# Mutating a minibinder against a Desulfoluna phasin

The target is a phasin protein from Desulfoluna.

Target sequence: MSEATSFIRKAYEFNKNGFENAYNAMGSFQEQAEEVTLRLIGDNPLFPEPAKKIVKSGFDACKQGRESFKGQVTKSQKAFEDLLTTANL

Starting binder sequence: DEDEDEEISEDEAEKLAEGYEDMIDFTINFMDEFEEAIEDLVSDVFGDDSDSVDADEAEFTAPFDAYKKYSEKEDKRFLKALKKLVKKNKKKKK

In silico complex, binder last:
């Protein structure tokens, strides 16, 4: 196995690991932002309940969006790995 | 005289390059959109007083910056490696 062949696999695995780290950071940041935001508006009696629900729905949509994004990346990663296998890499 | 252990076709190299770059571009574009969506939600609730939540944003974006920087450098090295494998095919005469 050549250096070029080995590098292609290593570069892909490095990118895959970098993606996982960034995705986990996306989740952690949202969880922190969401917890602080929902707690502060929940403690505010002047913040109407319908508005609290809209904010919660906004964060839920962000979570669903990043989960859908993760699923799409995972699917693309599997398709890419199939290309590597077809090229005997 | 026959050494085929490291050869790919131009078509295989093109598909791998496109797939690799599309995944990177898609990821970077989503990271930007997601960051903006979270910032908009926080800003809609707190307005200009959202700085305390925004302070945590710097810790959040460091992994994004690392991914973007390394992906740009890695993309060029990846493409160069693919071209090297195709050039070995072309050095085998027709």
């Amino acid at each position: 196995m050549s250096e070029a062949t080995s590098f292609i696999r290593k570069a892909y695995e490095f990118n895959k690991n970098g993606f996982e780290n960034a995705y986990n950071a996306m989740g952690s940041f949202q969880e922190q932002a969401e917890e602080v935001t929902l707690r502060l508006i929940g403690d505010n009696p002047l913040f109407p309940e319908p508005a609290k629900k809209i904010v919660k729905s906004g964060f839920d949509a962000c979570k669903q969006g990043r989960e859908s994004f993760k699923g799409q990346v995972t699917k693309s990663q599997k398709a890419f790995e199939d290309l590597l296998t077809t090229a005997n890499l | 005289d026959e050494d085929e252990d490291e050869e790919i076709s131009e078509d295989e190299a093109e598909k791998l390059a496109e797939g690799y770059e599309d995944m990177i571009d898609f990821t970077i574009n989503f990271m930007d959109e997601f960051e903006e969506a979270i910032e908009d939600l926080v800003s809609d609730v707190f307005g200009d007083d959202s700085d305390s939540v925004d302070a945590d944003e710097a810790e959040f974006t460091a992994p994004f910056d690392a991914y973007k920087k390394y992906s740009e450098k890695e993309d060029k090295r990846f493409l160069k490696a693919l071209k090297k494998l195709v050039k070995k095919n072309k050095k085998k005469k027709k």

All structures and binding effects described here are computational predictions, and none was measured experimentally.

## Variant 1: p.Glu6Asp, p.Tyr67Glu, p.Lys94Gln

In the starting binder, our first incumbent, loop residue Glu6 hydrogen-bonds to target Ser2. Tyr67, in helix 2, hydrogen-bonds to target Asn15 and lies against Gly18 and Phe19, while the binder's terminal Lys94 has no stable partner. What do these mutations do?

Result: Computed binding goes down sharply. Asp6 only grazes target Asn88, and Glu67 and Gln94 make no lasting contact. Losing the tyrosine's ring and hydrogen bond is a plausible cause, though not an isolated one.

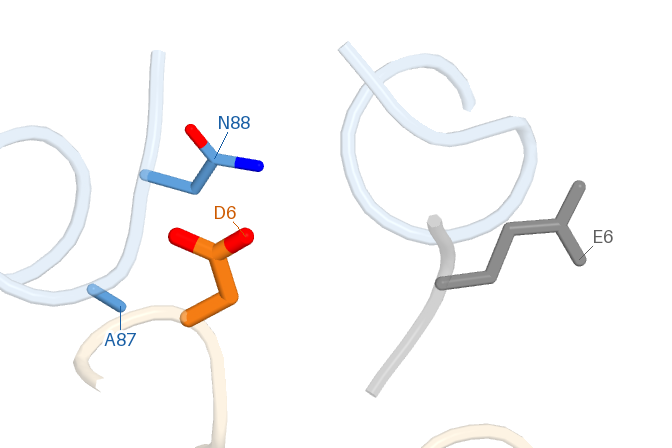
p.Glu6Asp near target Ala87 and Asn88, with the old binder laid onto the new pose (old side chain gray, new orange, target residues blue). Each close-up shows one of several predicted models, with close polar atoms joined by dashes; the text counts only contacts that most of the models share.

## Variant 2: p.Met23Phe, p.Phe78Ile, p.Leu82Asp

Binder Met23, in helix 1, touches target Tyr12, Ser76, Gln77 and Phe80. In helix 2, Phe78 meets target Ile8, Ala11 and Phe80, and binder Leu82 shares Ile8. How does the complex respond?

Result: Predicted affinity decreases greatly, and the binder cannot be placed reliably. A charge beside target Ile8 may be costly, as may reshaping the other two hydrophobic side chains.

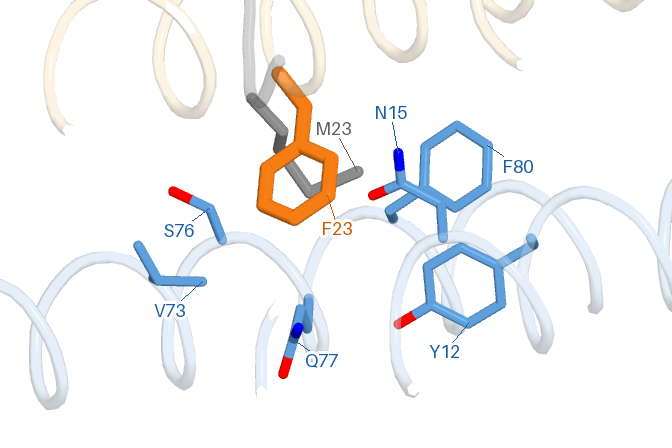
p.Met23Phe laid onto the earlier pose, near target Tyr12, Ser76, Gln77 and Phe80.

## Variant 3: p.Glu12Leu, p.Tyr70Glu, p.Glu74Leu

Binder Glu12, in helix 1, touches target Ala87. In helix 2, Tyr70 rests on target Phe14, and binder Glu74 has no regular partner. What follows from these swaps?

Result: The mutations are predicted to stabilize the complex, and all three enter the incumbent. Leu12 reaches target Thr86 and Ala87, Glu70 still touches target Phe14, and Leu74 meets target Phe7 and Phe14. Leucine probably suits those nonpolar rings better than glutamate, although the credit cannot be divided.

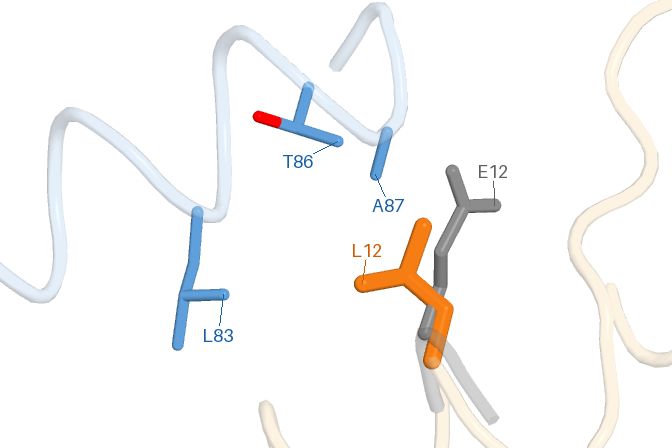
p.Glu12Leu beside target Leu83, Thr86 and Ala87.

## Variant 4: p.Phe34Glu, p.Tyr67Met

Binder Phe34, in helix 1, sits among target Met26, Gln30, Cys62 and Arg66. Binder Tyr67 hydrogen-bonds to target Asn15 and covers Gly18, Phe19 and Ala22. What happens when both rings are replaced?

Result: The predicted effect is strongly negative. Glu34 has only a hydrogen bond to target Gln30, and Met67 retains only target Gly18 and Ala22. The new polar contact apparently cannot repay the lost packing and Asn15 bond.

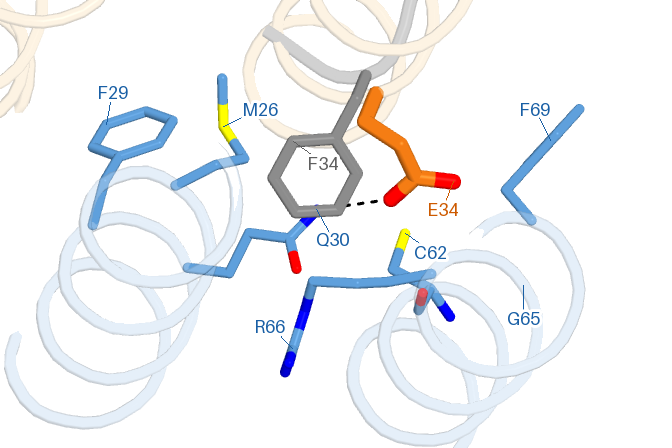
p.Phe34Glu among target Met26, Gln30, Cys62 and Arg66.

## Variant 5: p.Ile38Leu, p.Leu74Glu, p.Phe78Arg

Binder Ile38, in helix 1, contacts target Phe29, Gln30, Phe59 and Cys62. Binder Leu74 covers target Phe7 and Phe14, and binder Phe78 touches target Ile8. Which way does binding move?

Result: Computed binding goes far down, with no dependable pose. Two charges facing a hydrophobic patch seem likelier culprits than the conservative change at 38.

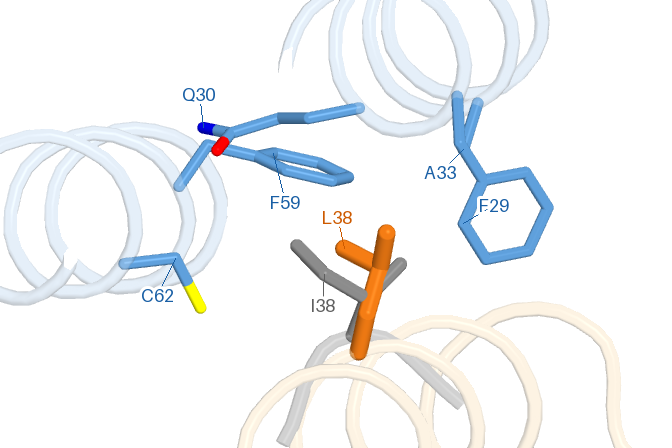
p.Ile38Leu with target Phe29, Gln30, Phe59 and Cys62.

## Variant 6: p.Lys15Trp, p.Thr61Met, p.Leu82Tyr

Binder Lys15, in helix 1, brushes target Leu83. In helix 2, Thr61 and Leu82 touch target Phe29 and Ile8, respectively. What does added bulk do?

Result: It is predicted to destabilize the complex severely. Trp15 rests on target Leu83 and Tyr82 on target Ile8 and Leu89, but Met61 disengages. Binder Met23 and Phe26 lose target Phe80 and Val73, respectively, so the larger residues may disturb packing elsewhere.

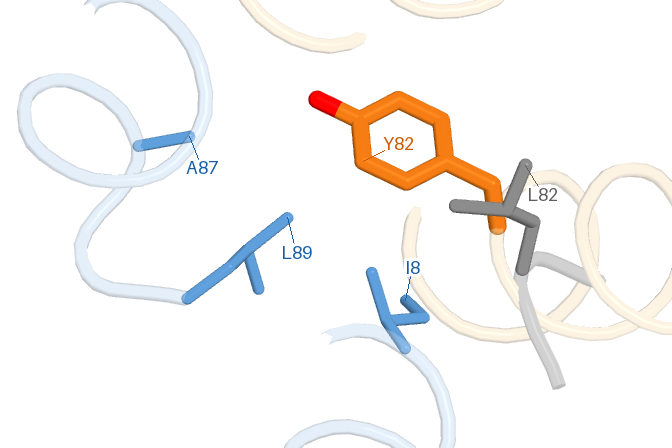
p.Leu82Tyr near target Ile8, Ala87 and Leu89.

## Variant 7: p.Glu6Asp, p.Glu57Leu

Binder Glu6 hydrogen-bonds to target Ser2, and binder Glu57, in helix 2, lies against target Phe29. How do a shorter acid and a leucine fare?

Result: Predicted affinity decreases steeply. Asp6 hydrogen-bonds to target Ser2 and Thr5, but Leu57 has no lasting contact. The binder shifts, and its Phe30 leaves target Gly65 and Arg66. That rearrangement may outweigh the added hydrogen bonds.

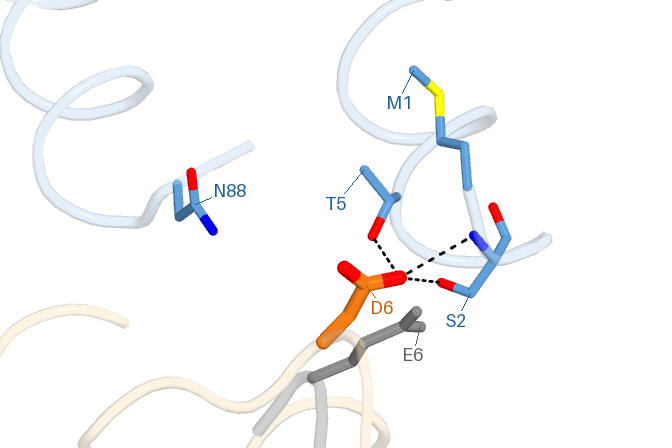
p.Glu6Asp with target Met1, Ser2, Thr5 and Asn88.

## Variant 8: p.Phe26Tyr, p.Phe78Gly

Binder Phe26, in helix 1, nestles against target Phe69, Gln72 and Val73, while binder Phe78 touches target Ile8. What if one gains a hydroxyl and the other becomes glycine?

Result: The predicted effect is large and negative, and no trustworthy pose emerges. Glycine removes packing surface and tends to weaken helices, and the hydroxyl may be hard to bury. Either could contribute.

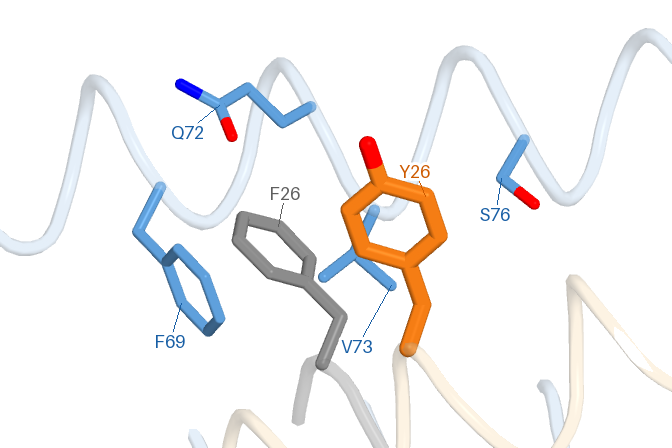
p.Phe26Tyr beside target Phe69, Gln72, Val73 and Ser76.

## Variant 9: p.Gly19Ala, p.Glu33Gly

In binder helix 1, Glu33 has no consistent target contact and Gly19 grazes target Phe80. What comes of changing them?

Result: Predicted affinity increases, and both mutations join the incumbent. Ala19 only brushes target Phe80 and Leu83, and Gly33 stays unengaged. Elsewhere, binder Met31 gains target Phe19, Ala22 and Tyr23, while binder Phe60 and Phe64 lose contacts. Alanine may steady the helix, or the helices may repack, but the mutated residues' own contacts do not explain the gain.

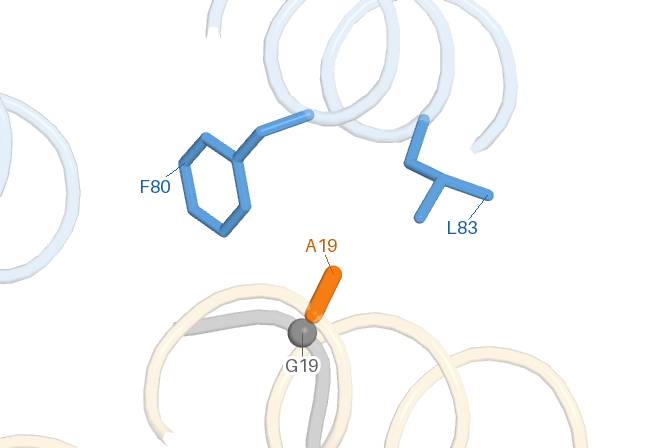
p.Gly19Ala near target Phe80 and Leu83.

## Variant 10: p.Ala37Glu, p.Leu85Met

Binder Ala37, in helix 1, skims target Cys62. Binder Leu85, in helix 2, contacts target Ala4 and Leu89. What is the effect of longer side chains?

Result: Computed binding goes down. Both positions keep their partners, so the reason is unclear. Binder Met31 loses target Tyr23 and binder Val45 loses target Ile41, which may matter despite gains elsewhere.

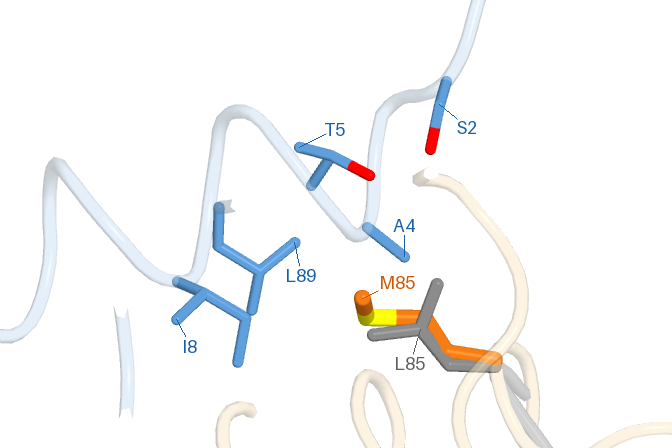
p.Leu85Met among target Ala4, Ile8 and Leu89.

## Variant 11: p.Asp5Glu, p.Ile8Val

In the binder's opening loop, Asp5 has no stable partner and Ile8 touches target Ala87. How do two conservative mutations fare?

Result: They are predicted to destabilize the complex. Glu5 remains free, and Val8 touches target Leu89 instead. Valine may bury less surface, but the contacts offer little explanation.

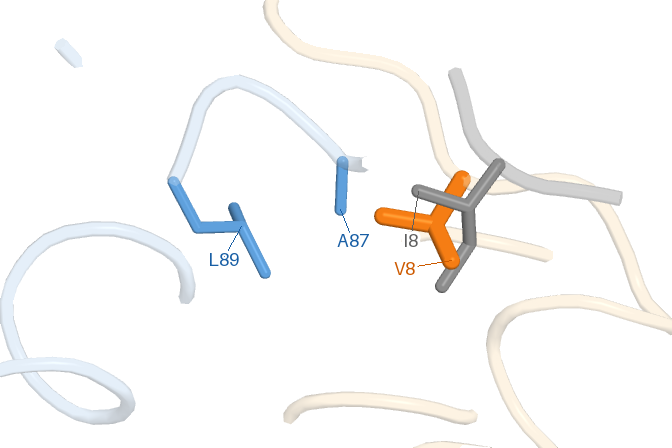
p.Ile8Val beside target Ala87 and Leu89.

## Variant 12: p.Ile24Ala, p.Phe78Ala

Binder Ile24, in helix 1, just reaches target Asn15, and binder Phe78 now bridges target Ile8 and Phe80. What happens with alanine at both sites?

Result: Predicted affinity decreases sharply. Ala24 still grazes target Asn15, while Ala78 merely skims target Phe7, Ile8 and Ala11. A methyl group probably cannot fill the space the ring occupied.

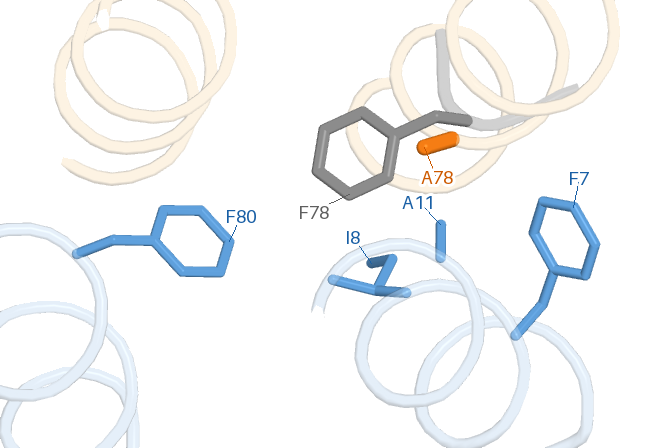
p.Phe78Ala with target Phe7, Ile8, Ala11 and Phe80.

## Variant 13: p.Asp5Glu, p.Phe26Leu, p.Phe78Ala

Binder Asp5 is unengaged, Phe26 contacts target Phe69, Gln72 and Val73, and binder Phe78 spans target Ile8 and Phe80. How does this combination compare with the incumbent?

Result: Computed binding goes down by a wide margin. Glu5 stays free, Leu26 keeps target Phe69 and Val73 but loses Gln72, and Ala78 scarcely reaches target Ile8 and Ala11. Reduced aromatic packing is the likely cost.

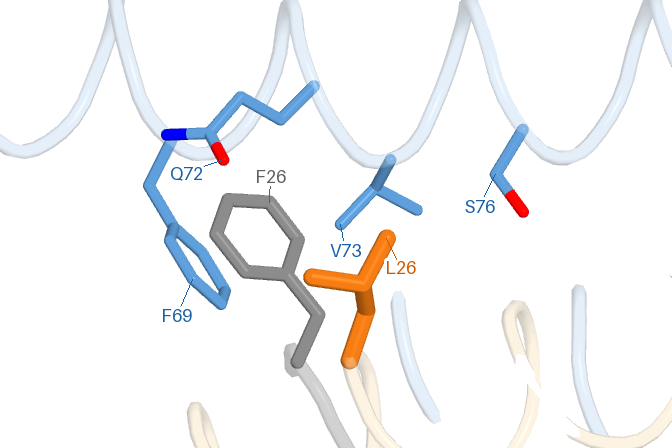
p.Phe26Leu near target Phe69, Gln72, Val73 and Ser76.

## Variant 14: p.Leu41Glu, p.Phe78Ala

Binder Leu41, in helix 1, lies over target Gly58 and Phe59, and binder Phe78 meets target Ile8 and Phe80. What do glutamate and alanine do here?

Result: The pair is predicted to destabilize the complex greatly. Glu41 keeps the same neighbors but brings charge to a nonpolar surface, and Ala78 only brushes target Phe7 and Ile8. Every variant lacking Phe78 fares badly, which suggests the ring matters, though it is never changed alone.

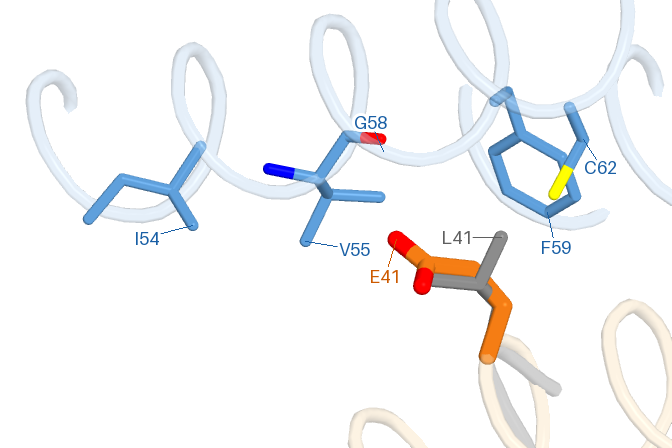
p.Leu41Glu beside target Val55, Gly58 and Phe59.

## Variant 15: p.Phe34Leu, p.Asp75Asn

Binder Phe34 contacts target Met26, Gln30, Cys62 and Arg66, whereas binder Asp75, in helix 2, has no regular partner. What do a smaller hydrophobe and a neutral amide bring?

Result: The predicted effect is heavily negative. Leu34 holds only target Cys62 and Arg66, Asn75 stays unengaged, and binder Ile38 loses target Phe59. Leucine seems too small to span the site.

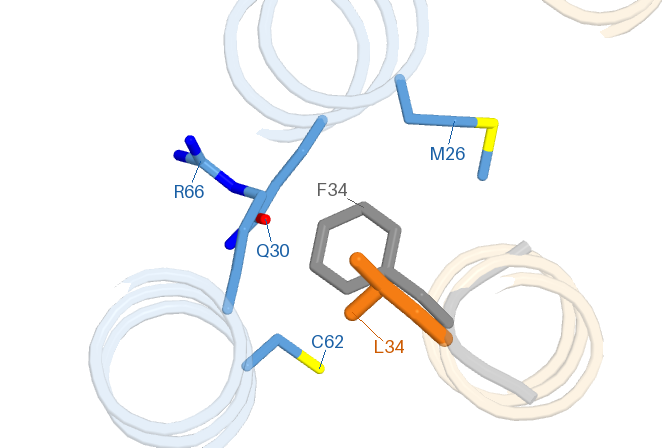
p.Phe34Leu among target Met26, Gln30, Cys62 and Arg66.

## Variant 16: p.Phe34Leu, p.Glu57Leu

Binder Phe34 links target Met26 and Gln30 with Cys62 and Arg66, and binder Glu57 touches target Phe29. What if both become leucine?

Result: Predicted affinity decreases greatly. The binder shifts, Leu34 meets target Met26 and Phe29, and Leu57 disengages. Variant 7 shows a similar shift, hinting that p.Glu57Leu drives the movement.

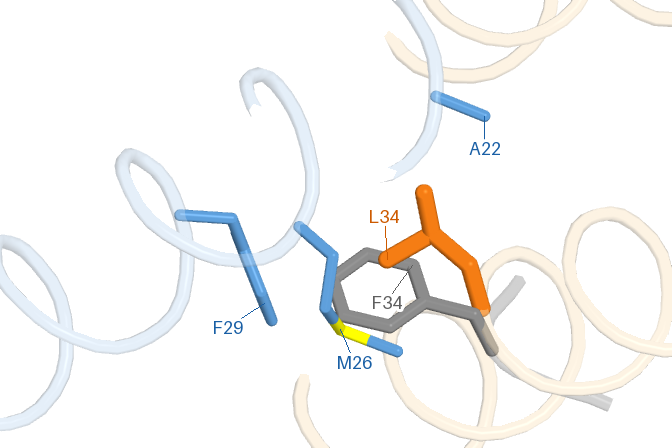
p.Phe34Leu near target Ala22, Met26 and Phe29, with the old binder laid onto the new pose.

## The final design

The best design is variant 9, which carries p.Glu12Leu, p.Gly19Ala, p.Glu33Gly, p.Tyr70Glu and p.Glu74Leu. Its predicted affinity is higher than the starting binder's, and its interface is modelled with confidence.

Final sequence: DEDEDEEISEDLAEKLAEAYEDMIDFTINFMDGFEEAIEDLVSDVFGDDSDSVDADEAEFTAPFDAYKKESEKLDKRFLKALKKLVKKNKKKKK

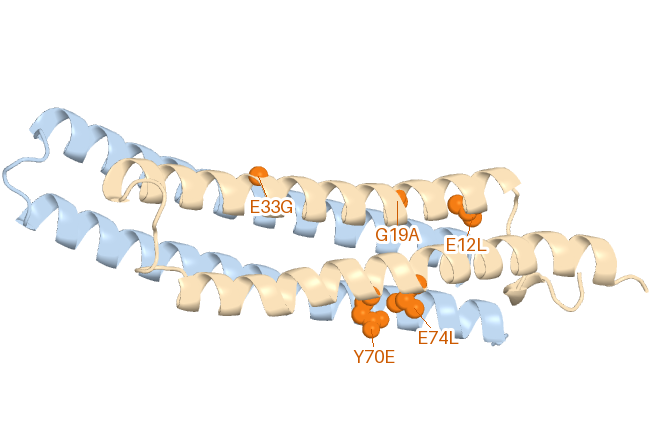
The final complex, with the target pale blue, the binder pale orange and side chains that differ from the start as orange spheres.

## What this target wants from a binder

The predictions favor two helices presenting a long hydrophobic face. Binder Phe34 bridges the target helices bearing Met26 and Cys62, binder Phe78 links target Ile8 and Phe80, and binder Tyr67 combines ring packing with a hydrogen bond to target Asn15. Phenylalanine at binder position 26 and leucine at 41 and 82 also appear preferred. Binder Leu16, Met23, Phe30, Met31, Ile38, Val45 and Phe60 supply much of the remaining modelled contact.

The favored combinations add leucines at 12 and 74, the latter against target Phe7 and Phe14, and pair Ala19 with Gly33. Because mutations always come in groups, each preference is an inference.

The predictions argue against shrinking the aromatic anchors, putting charge on the hydrophobic face, adding bulk at several sites together, or replacing binder Glu57 with leucine. Extra hydrogen bonds do not appear to compensate when the central packing is disturbed.